Side-chain recognition between a minibinder and acetyl-CoA carboxylase

The target was a segment of acetyl-CoA carboxylase, the enzyme that makes malonyl-CoA for fatty acid synthesis. All structures and binding outcomes described here were computed, not measured in the laboratory.

Target sequence: MEIKARMPGKVEAINVNVGDKVEKGQKVIVCEAMKMKNPIPSPCDGTVTAIKVVAGARINAGDVLLIIE

Starting binder sequence: SSPMEIEELETMHKAWLAMFKMMLSQILRKVGEGQKIEEVMKADAKGLLAVVKKLMKRKAYREHAENLEDLKRGLEFQLKEEAEVAAAKAAQ

Folding the sequences together gives this model.
Amino acid sequence: MEIKARMPGKVEAINVNVGDKVEKGQKVIVCEAMKMKNPIPSPCDGTVTAIKVVAGARINAGDVLLIIE
Amino acid sequence: SSPMEIEELETMHKAWLAMFKMMLSQILRKVGEGQKIEEVMKADAKGLLAVVKKLMKRKAYREHAENLEDLKRGLEFQLKEEAEVAAAKAAQ
């Protein structure tokens, strides 16, 4: 399960680490777009298996942010 | 890696649509057109894209042109993915 950015922005915060268990609806990453901080929820229960970005990174639509399995 | 399930993709589409609506509503309030927010909150991604495109043509929204372009790109990505999900469901 790939969690993707869907618009241009920046990574404000990453609230999880690889190996963490997450629940559906849990806020896993915060992205900044239009000066708004947008918490992104996990769409499922699972474990974070990869984080593809770092805090401060510029992101675009379609970029993979993290993977939950 | 396994592909995202259709239901999980639809969950992400709903979450992102809500975020796009909040972003556009912020712009509408800043320009003094907050009365349009009710229409925005009821829209699907196609309706929301149509609103964004109309606002991009208006002089009153020039200060927000980069934000509207970003929203347009995000909504275009969302619509492409929604169409792919719809096609996959129809093929089942």

The 92-residue binder lay against the target through helices 1 and 4. Early in helix 1, M4, E8, T11, M12 and A15 covered a patch around target M1, P41, P43 and C44. Further along, W16 reached target R6 and its neighbours, while F20, M23, Q26 and I27 met a surface formed by target M7, M34 and M36. Helix 4 set N67 and L71 against target M34, D70 against target P8, and F77 against target R6, A61 and G62. Binder E81 formed a salt bridge with that same arginine.

Design 1. Swapping F20→E and M22→Y in binder helix 1 was expected to lower affinity sharply relative to the start. F20 had rested on target M7, and M22 had grazed target M36. The variant could not be placed reliably on the target. A charge beside methionine may have been costly, but the swaps were not separated, and the start remained the current lead.

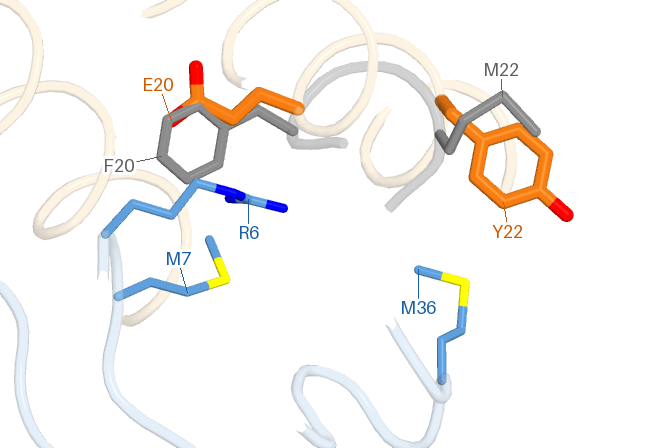
Binder F20→E and M22→Y near target R6, M7 and M36, with old side chains gray, new ones orange and target residues blue. Dashes in these pictures mark polar contacts in a single prediction; the description keeps to bonds found in a majority of the models.

Design 2. Following R73→I in helix 4, predicted affinity increased over the current lead. The arginine had made no lasting contact, whereas isoleucine lay against target P8. Binder L9 and M12 also picked up target M1 and I3, respectively. The added packing or the removal of a positive charge may have helped, and the swap was kept.

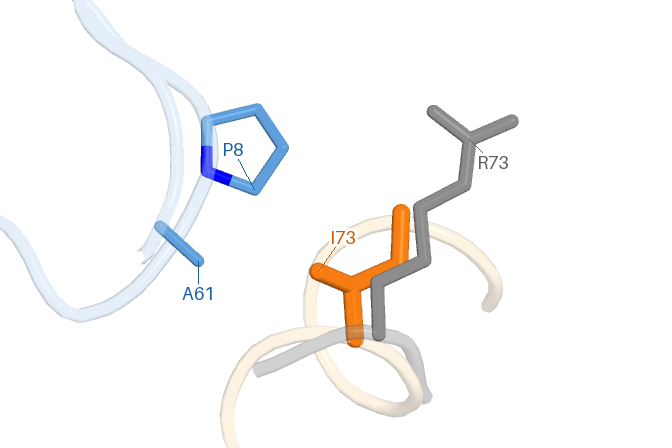
Binder R73→I beside target P8 and A61.

Design 3. The M12→D and L71→I variant was set against the current lead, and its computed binding was inferior. In helix 1, aspartate formed a salt bridge with target R6 but gave up methionine's contacts with target I3 and I40. Binder position 71 still touched target M34. The ion pair perhaps failed to repay the lost nonpolar packing, and neither swap was kept.

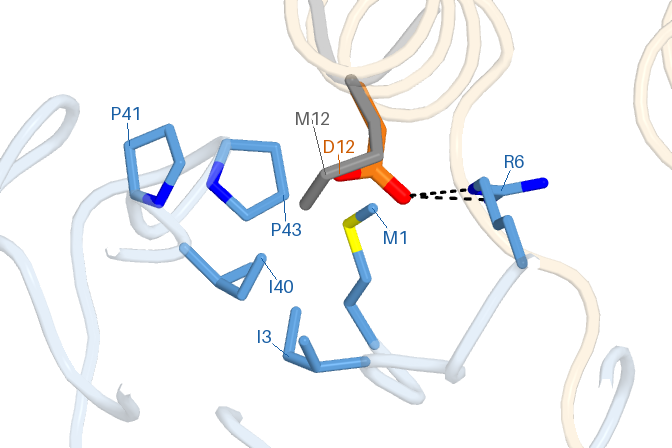
Binder M12→D among target I3, R6, I40 and P43.

Design 4. In helix 4, D70→Y was predicted to weaken binding greatly and was set aside. Both side chains lay against target P8, so the contacts did not explain the loss.

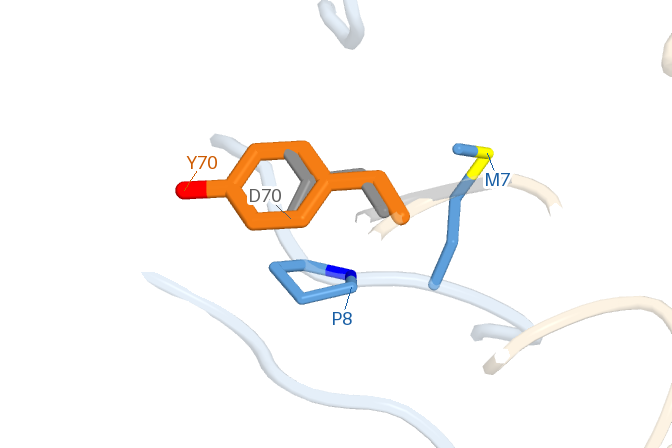
Binder D70→Y beside target M7 and P8.

Design 5. The E8→Y variant was modelled to bind far more tightly than the current lead, which it replaced. In helix 1, glutamate had touched target M1, P43 and C44. Tyrosine met target M1, P41 and P43 and hydrogen-bonded to the P41 backbone. Nearby, binder E7 gained a salt bridge with target K24, and binder M4 reached target C44. Tyrosine probably suited this patch because its ring could cover proline while its hydroxyl engaged the main chain.

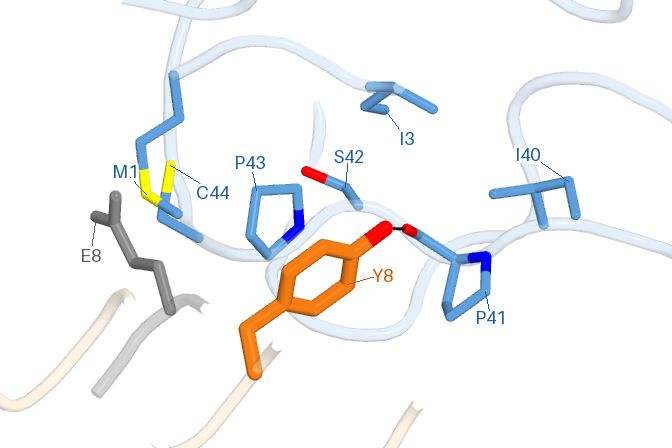
Binder E8→Y among target M1, P41, P43 and C44.

Design 6. Together, Y8→E and E63→K were expected to lower affinity steeply and were discarded. Binder position 63, in a loop, made no stable contact in either form. The hydrogen bond to target P41 and the salt bridge to target K24 both disappeared. This mirrored design 5 and pointed to the lost tyrosine as the likely cause.

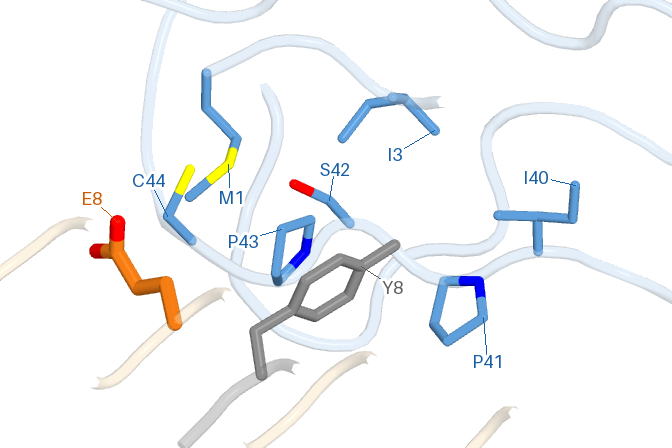
Binder Y8→E among target M1, P41, P43 and C44.

Design 7. After M22→D and D70→A, computed affinity fell far below that of the current lead. Both shorter side chains drew back, aspartate from target M36 and alanine from target P8, and binder Y8 lost its hold on target P41. That distant change suggested a shift in how the binder sat, though it could not be assigned to either swap.

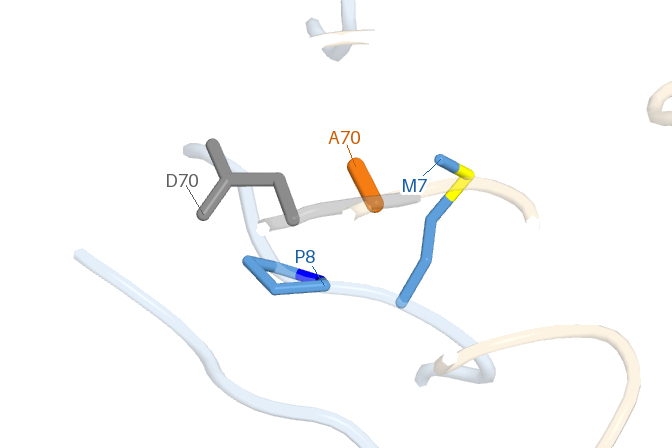
Binder D70→A beside target M7 and P8.

Design 8. With D70→A and F77→R in helix 4, predicted binding was far inferior to that of the current lead. Phenylalanine had spanned target R6, A61 and G62, while arginine kept only A61, hydrogen-bonding to its backbone. Alanine merely brushed target M7 and P8, and binder Y8 again left target P41. A positive charge near target R6 may have been unfavourable, but the swap shared with design 7 was also suspect.

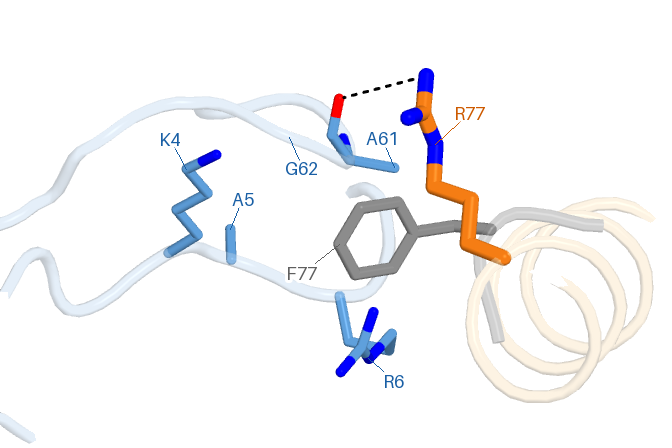
Binder F77→R near target K4, R6, A61 and G62.

Design 9. The pair W16→D and L71→I was predicted to strengthen binding, and both swaps entered the current lead. Tryptophan had touched target R6, M7 and N38, whereas aspartate met only R6 and formed a salt bridge with it. Binder H13 lost its hydrogen bond to that arginine, binder M19 reached target M7, and position 71 stayed on target M34. Charge pairing was a plausible source of the gain, although neither swap was tested alone.

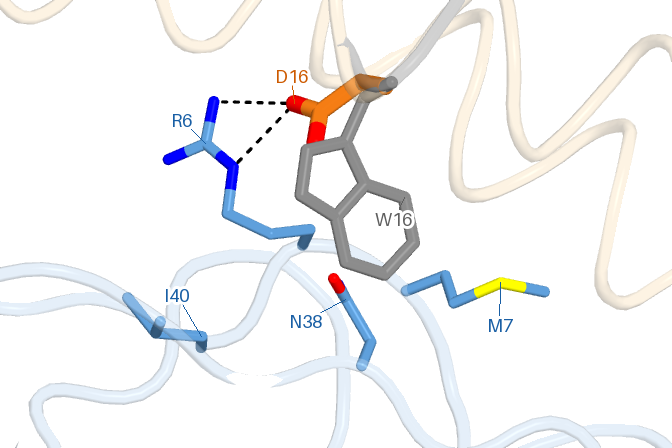
Binder W16→D among target R6, M7, N38 and I40.

Design 10. The N67→D variant and the current lead were modelled to bind about equally, and the lead stood. The two similarly shaped side chains both touched target M34 from helix 4, so charge seemed to matter little there.

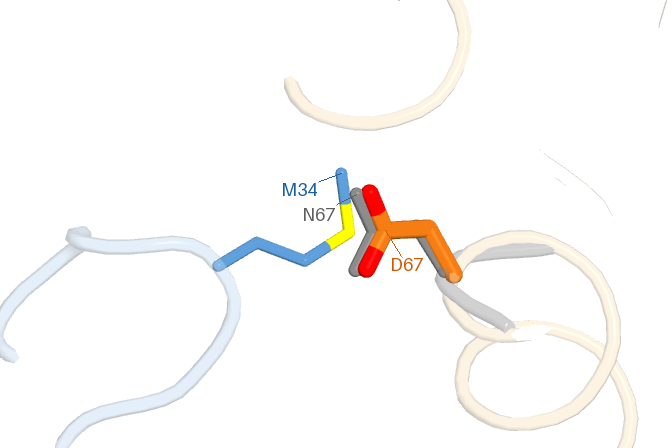
Binder N67→D beside target M34.

Design 11. In helix 1, Q26→R was expected to leave affinity essentially intact and was not adopted. Glutamine had skimmed target M34 and M36. Arginine settled against M36, but the closer contact apparently added little.

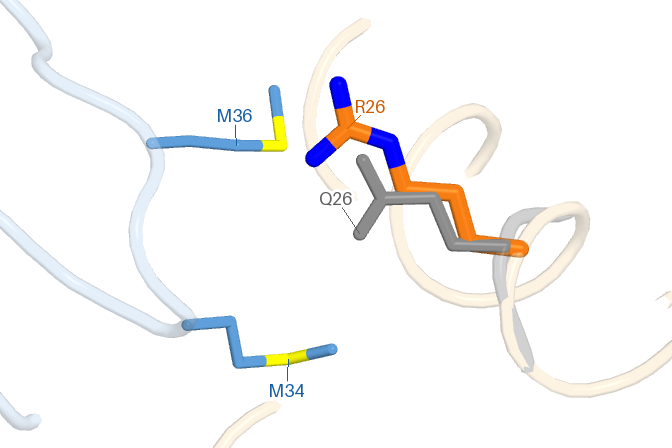
Binder Q26→R beside target M34 and M36.

Design 12. Following E5→L and Y8→M in helix 1, predicted affinity decreased relative to the current lead. Leucine preserved the contact with target M1. Methionine kept target P43 but lost both packing and hydrogen bonding at P41, and binder E7 parted from target K24. The missing ring and hydroxyl offered the likelier explanation, though leucine could have contributed.

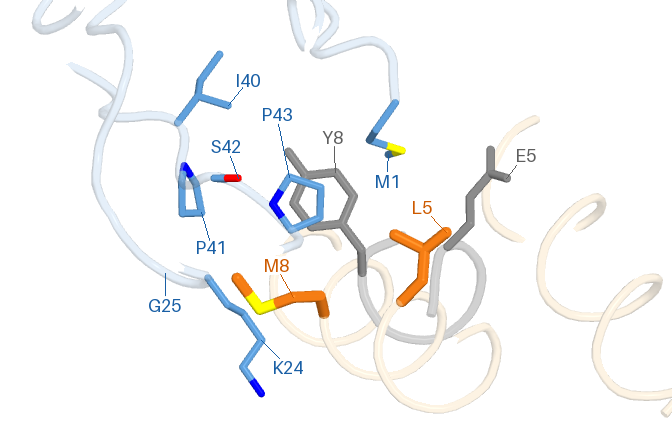
Binder Y8→M and E5→L near target M1, K24, P41 and P43.

Design 13. The Q26→R and I73→E variant was practically indistinguishable from the current lead in computed binding and was not retained. Arginine again met target M36, and glutamate lay on target P8 as isoleucine had. Binder position 73 therefore seemed not to require a hydrophobic side chain.

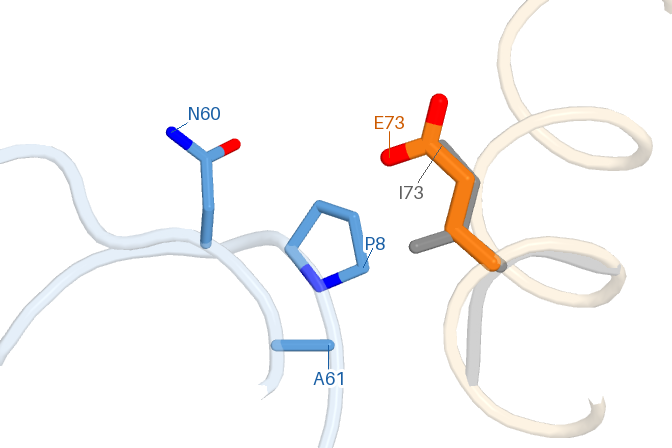
Binder I73→E near target P8, N60 and A61.

Design 14. In helix 4, E81→H was predicted to weaken binding severely and was rejected. Glutamate had formed a salt bridge with target R6, whereas the shorter, largely neutral histidine found no steady partner. As a lone swap, it implied that this ion pair was a major support of the modelled interface.

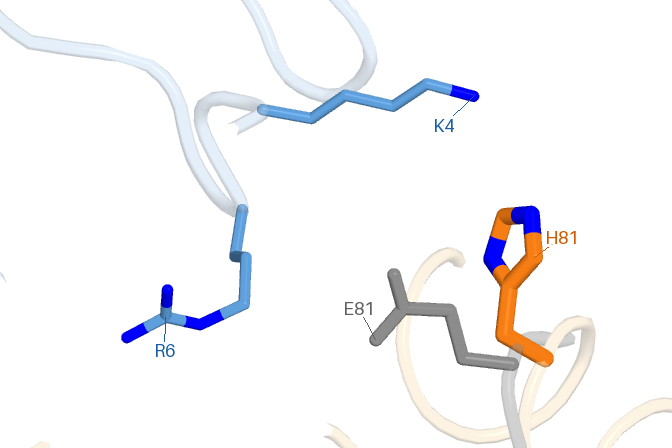
Binder E81→H near target K4 and R6.

Design 15. The F20→Y variant was modelled to bind much like the current lead, which stayed in place. The ring remained on target M7 and gained a hydrogen bond to the backbone of target R6. That bond may only have offset the cost of stripping water from the hydroxyl.

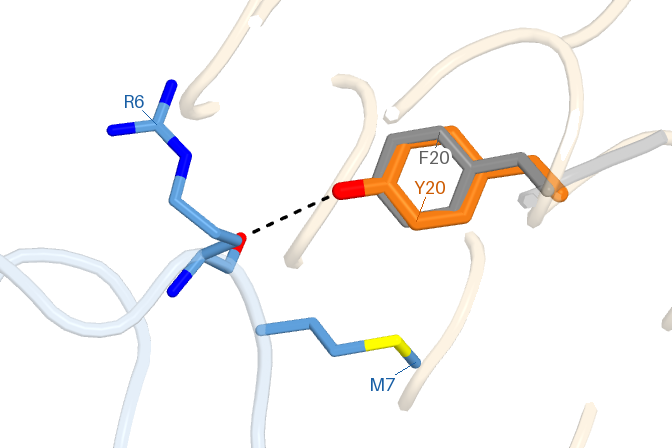
Binder F20→Y beside target R6 and M7.

Design 16. At the same position, F20→N was expected to leave affinity roughly intact and was not kept. Asparagine scarcely reached target M7, while binder M19 moved from target M7 to M36, and binder M4 and M12 gained target P43 and I40. These adjustments may have compensated for the missing ring.

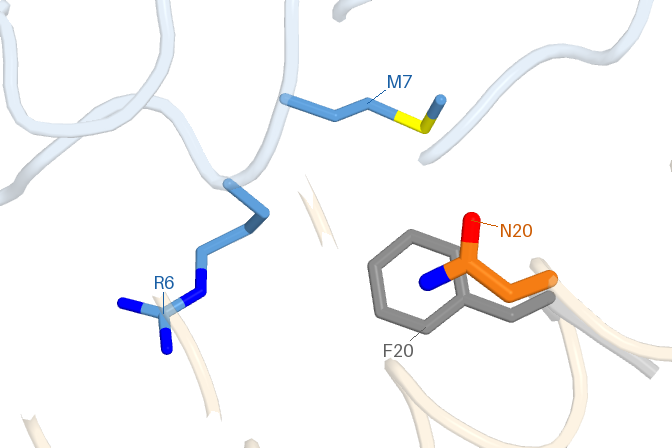
Binder F20→N beside target R6 and M7.

Design 17. After M22→Q in helix 1, predicted affinity was about maintained, and the current lead was unchanged. Glutamine, close to methionine in length, still lay against target M36, suggesting room for a neutral polar group.

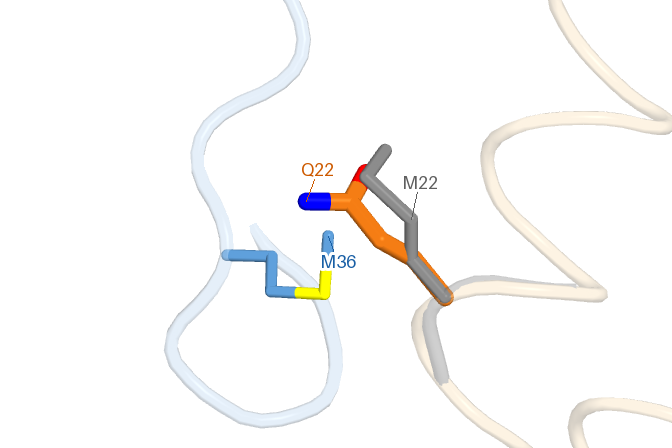
Binder M22→Q beside target M36.

Design 18. Set against the current lead, the E5→Q and D16→P variant was far inferior in computed binding. Glutamine hardly touched target M1, and proline stayed against target R6 without a salt bridge. Binder E7 and Y8 also released target K24 and P41. Proline, which lacks a backbone amide hydrogen, may have distorted helix 1, but its effect was not isolated.

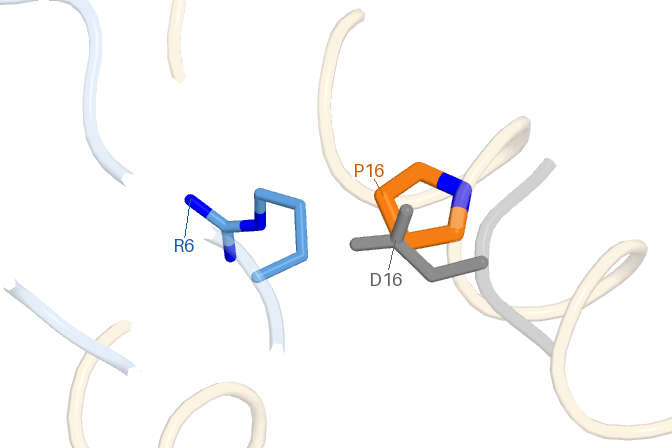
Binder D16→P beside target R6.

Design 19. Near the start of helix 1, M4→A was predicted to leave binding about unchanged and was not adopted. Methionine had rested on target C44, whereas alanine only grazed target M1, so this peripheral contact appeared dispensable.

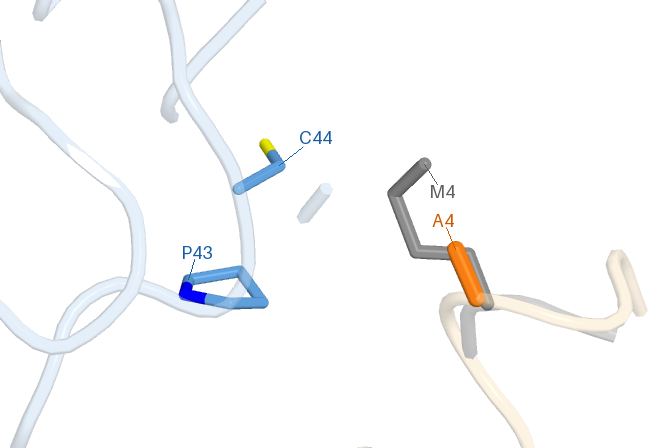
Binder M4→A near target P43 and C44.

The best design overall was design 9, which carried E8→Y, W16→D, L71→I and R73→I. Its interface was modelled with confidence, and it was predicted to bind far better than the start.

Final binder sequence: SSPMEIEYLETMHKADLAMFKMMLSQILRKVGEGQKIEEVMKADAKGLLAVVKKLMKRKAYREHAENLEDIKIGLEFQLKEEAEVAAAKAAQ

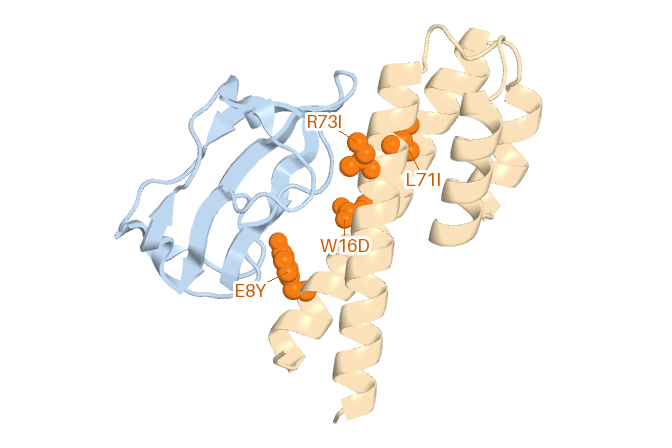
The whole final complex, with the target pale blue, the binder pale orange and side chains that differ from the start as orange spheres.

The predictions favoured a binder that engaged both the target's P41 and P43 patch and its R6. The prolines were best served by tyrosine at binder position 8, which combined packing with a backbone hydrogen bond. The arginine called for glutamate at binder position 81 and, on the less direct evidence of paired swaps, aspartate at 16 and phenylalanine at 77. Against target P8, aspartate was preferred at binder position 70, with isoleucine or apparently glutamate in place of arginine at 73. Binder M19, M23 and I27 covered target methionines but were never varied, while positions 4, 20, 22, 26 and 67 each tolerated at least one swap.

The predictions argued against giving up binder Y8 or E81 and against tyrosine at 70. With less certainty, because these swaps came in pairs, they also disfavoured alanine at 70, proline at 16, arginine at 77, tyrosine at 22 and acidic side chains at 12, 20 or 22.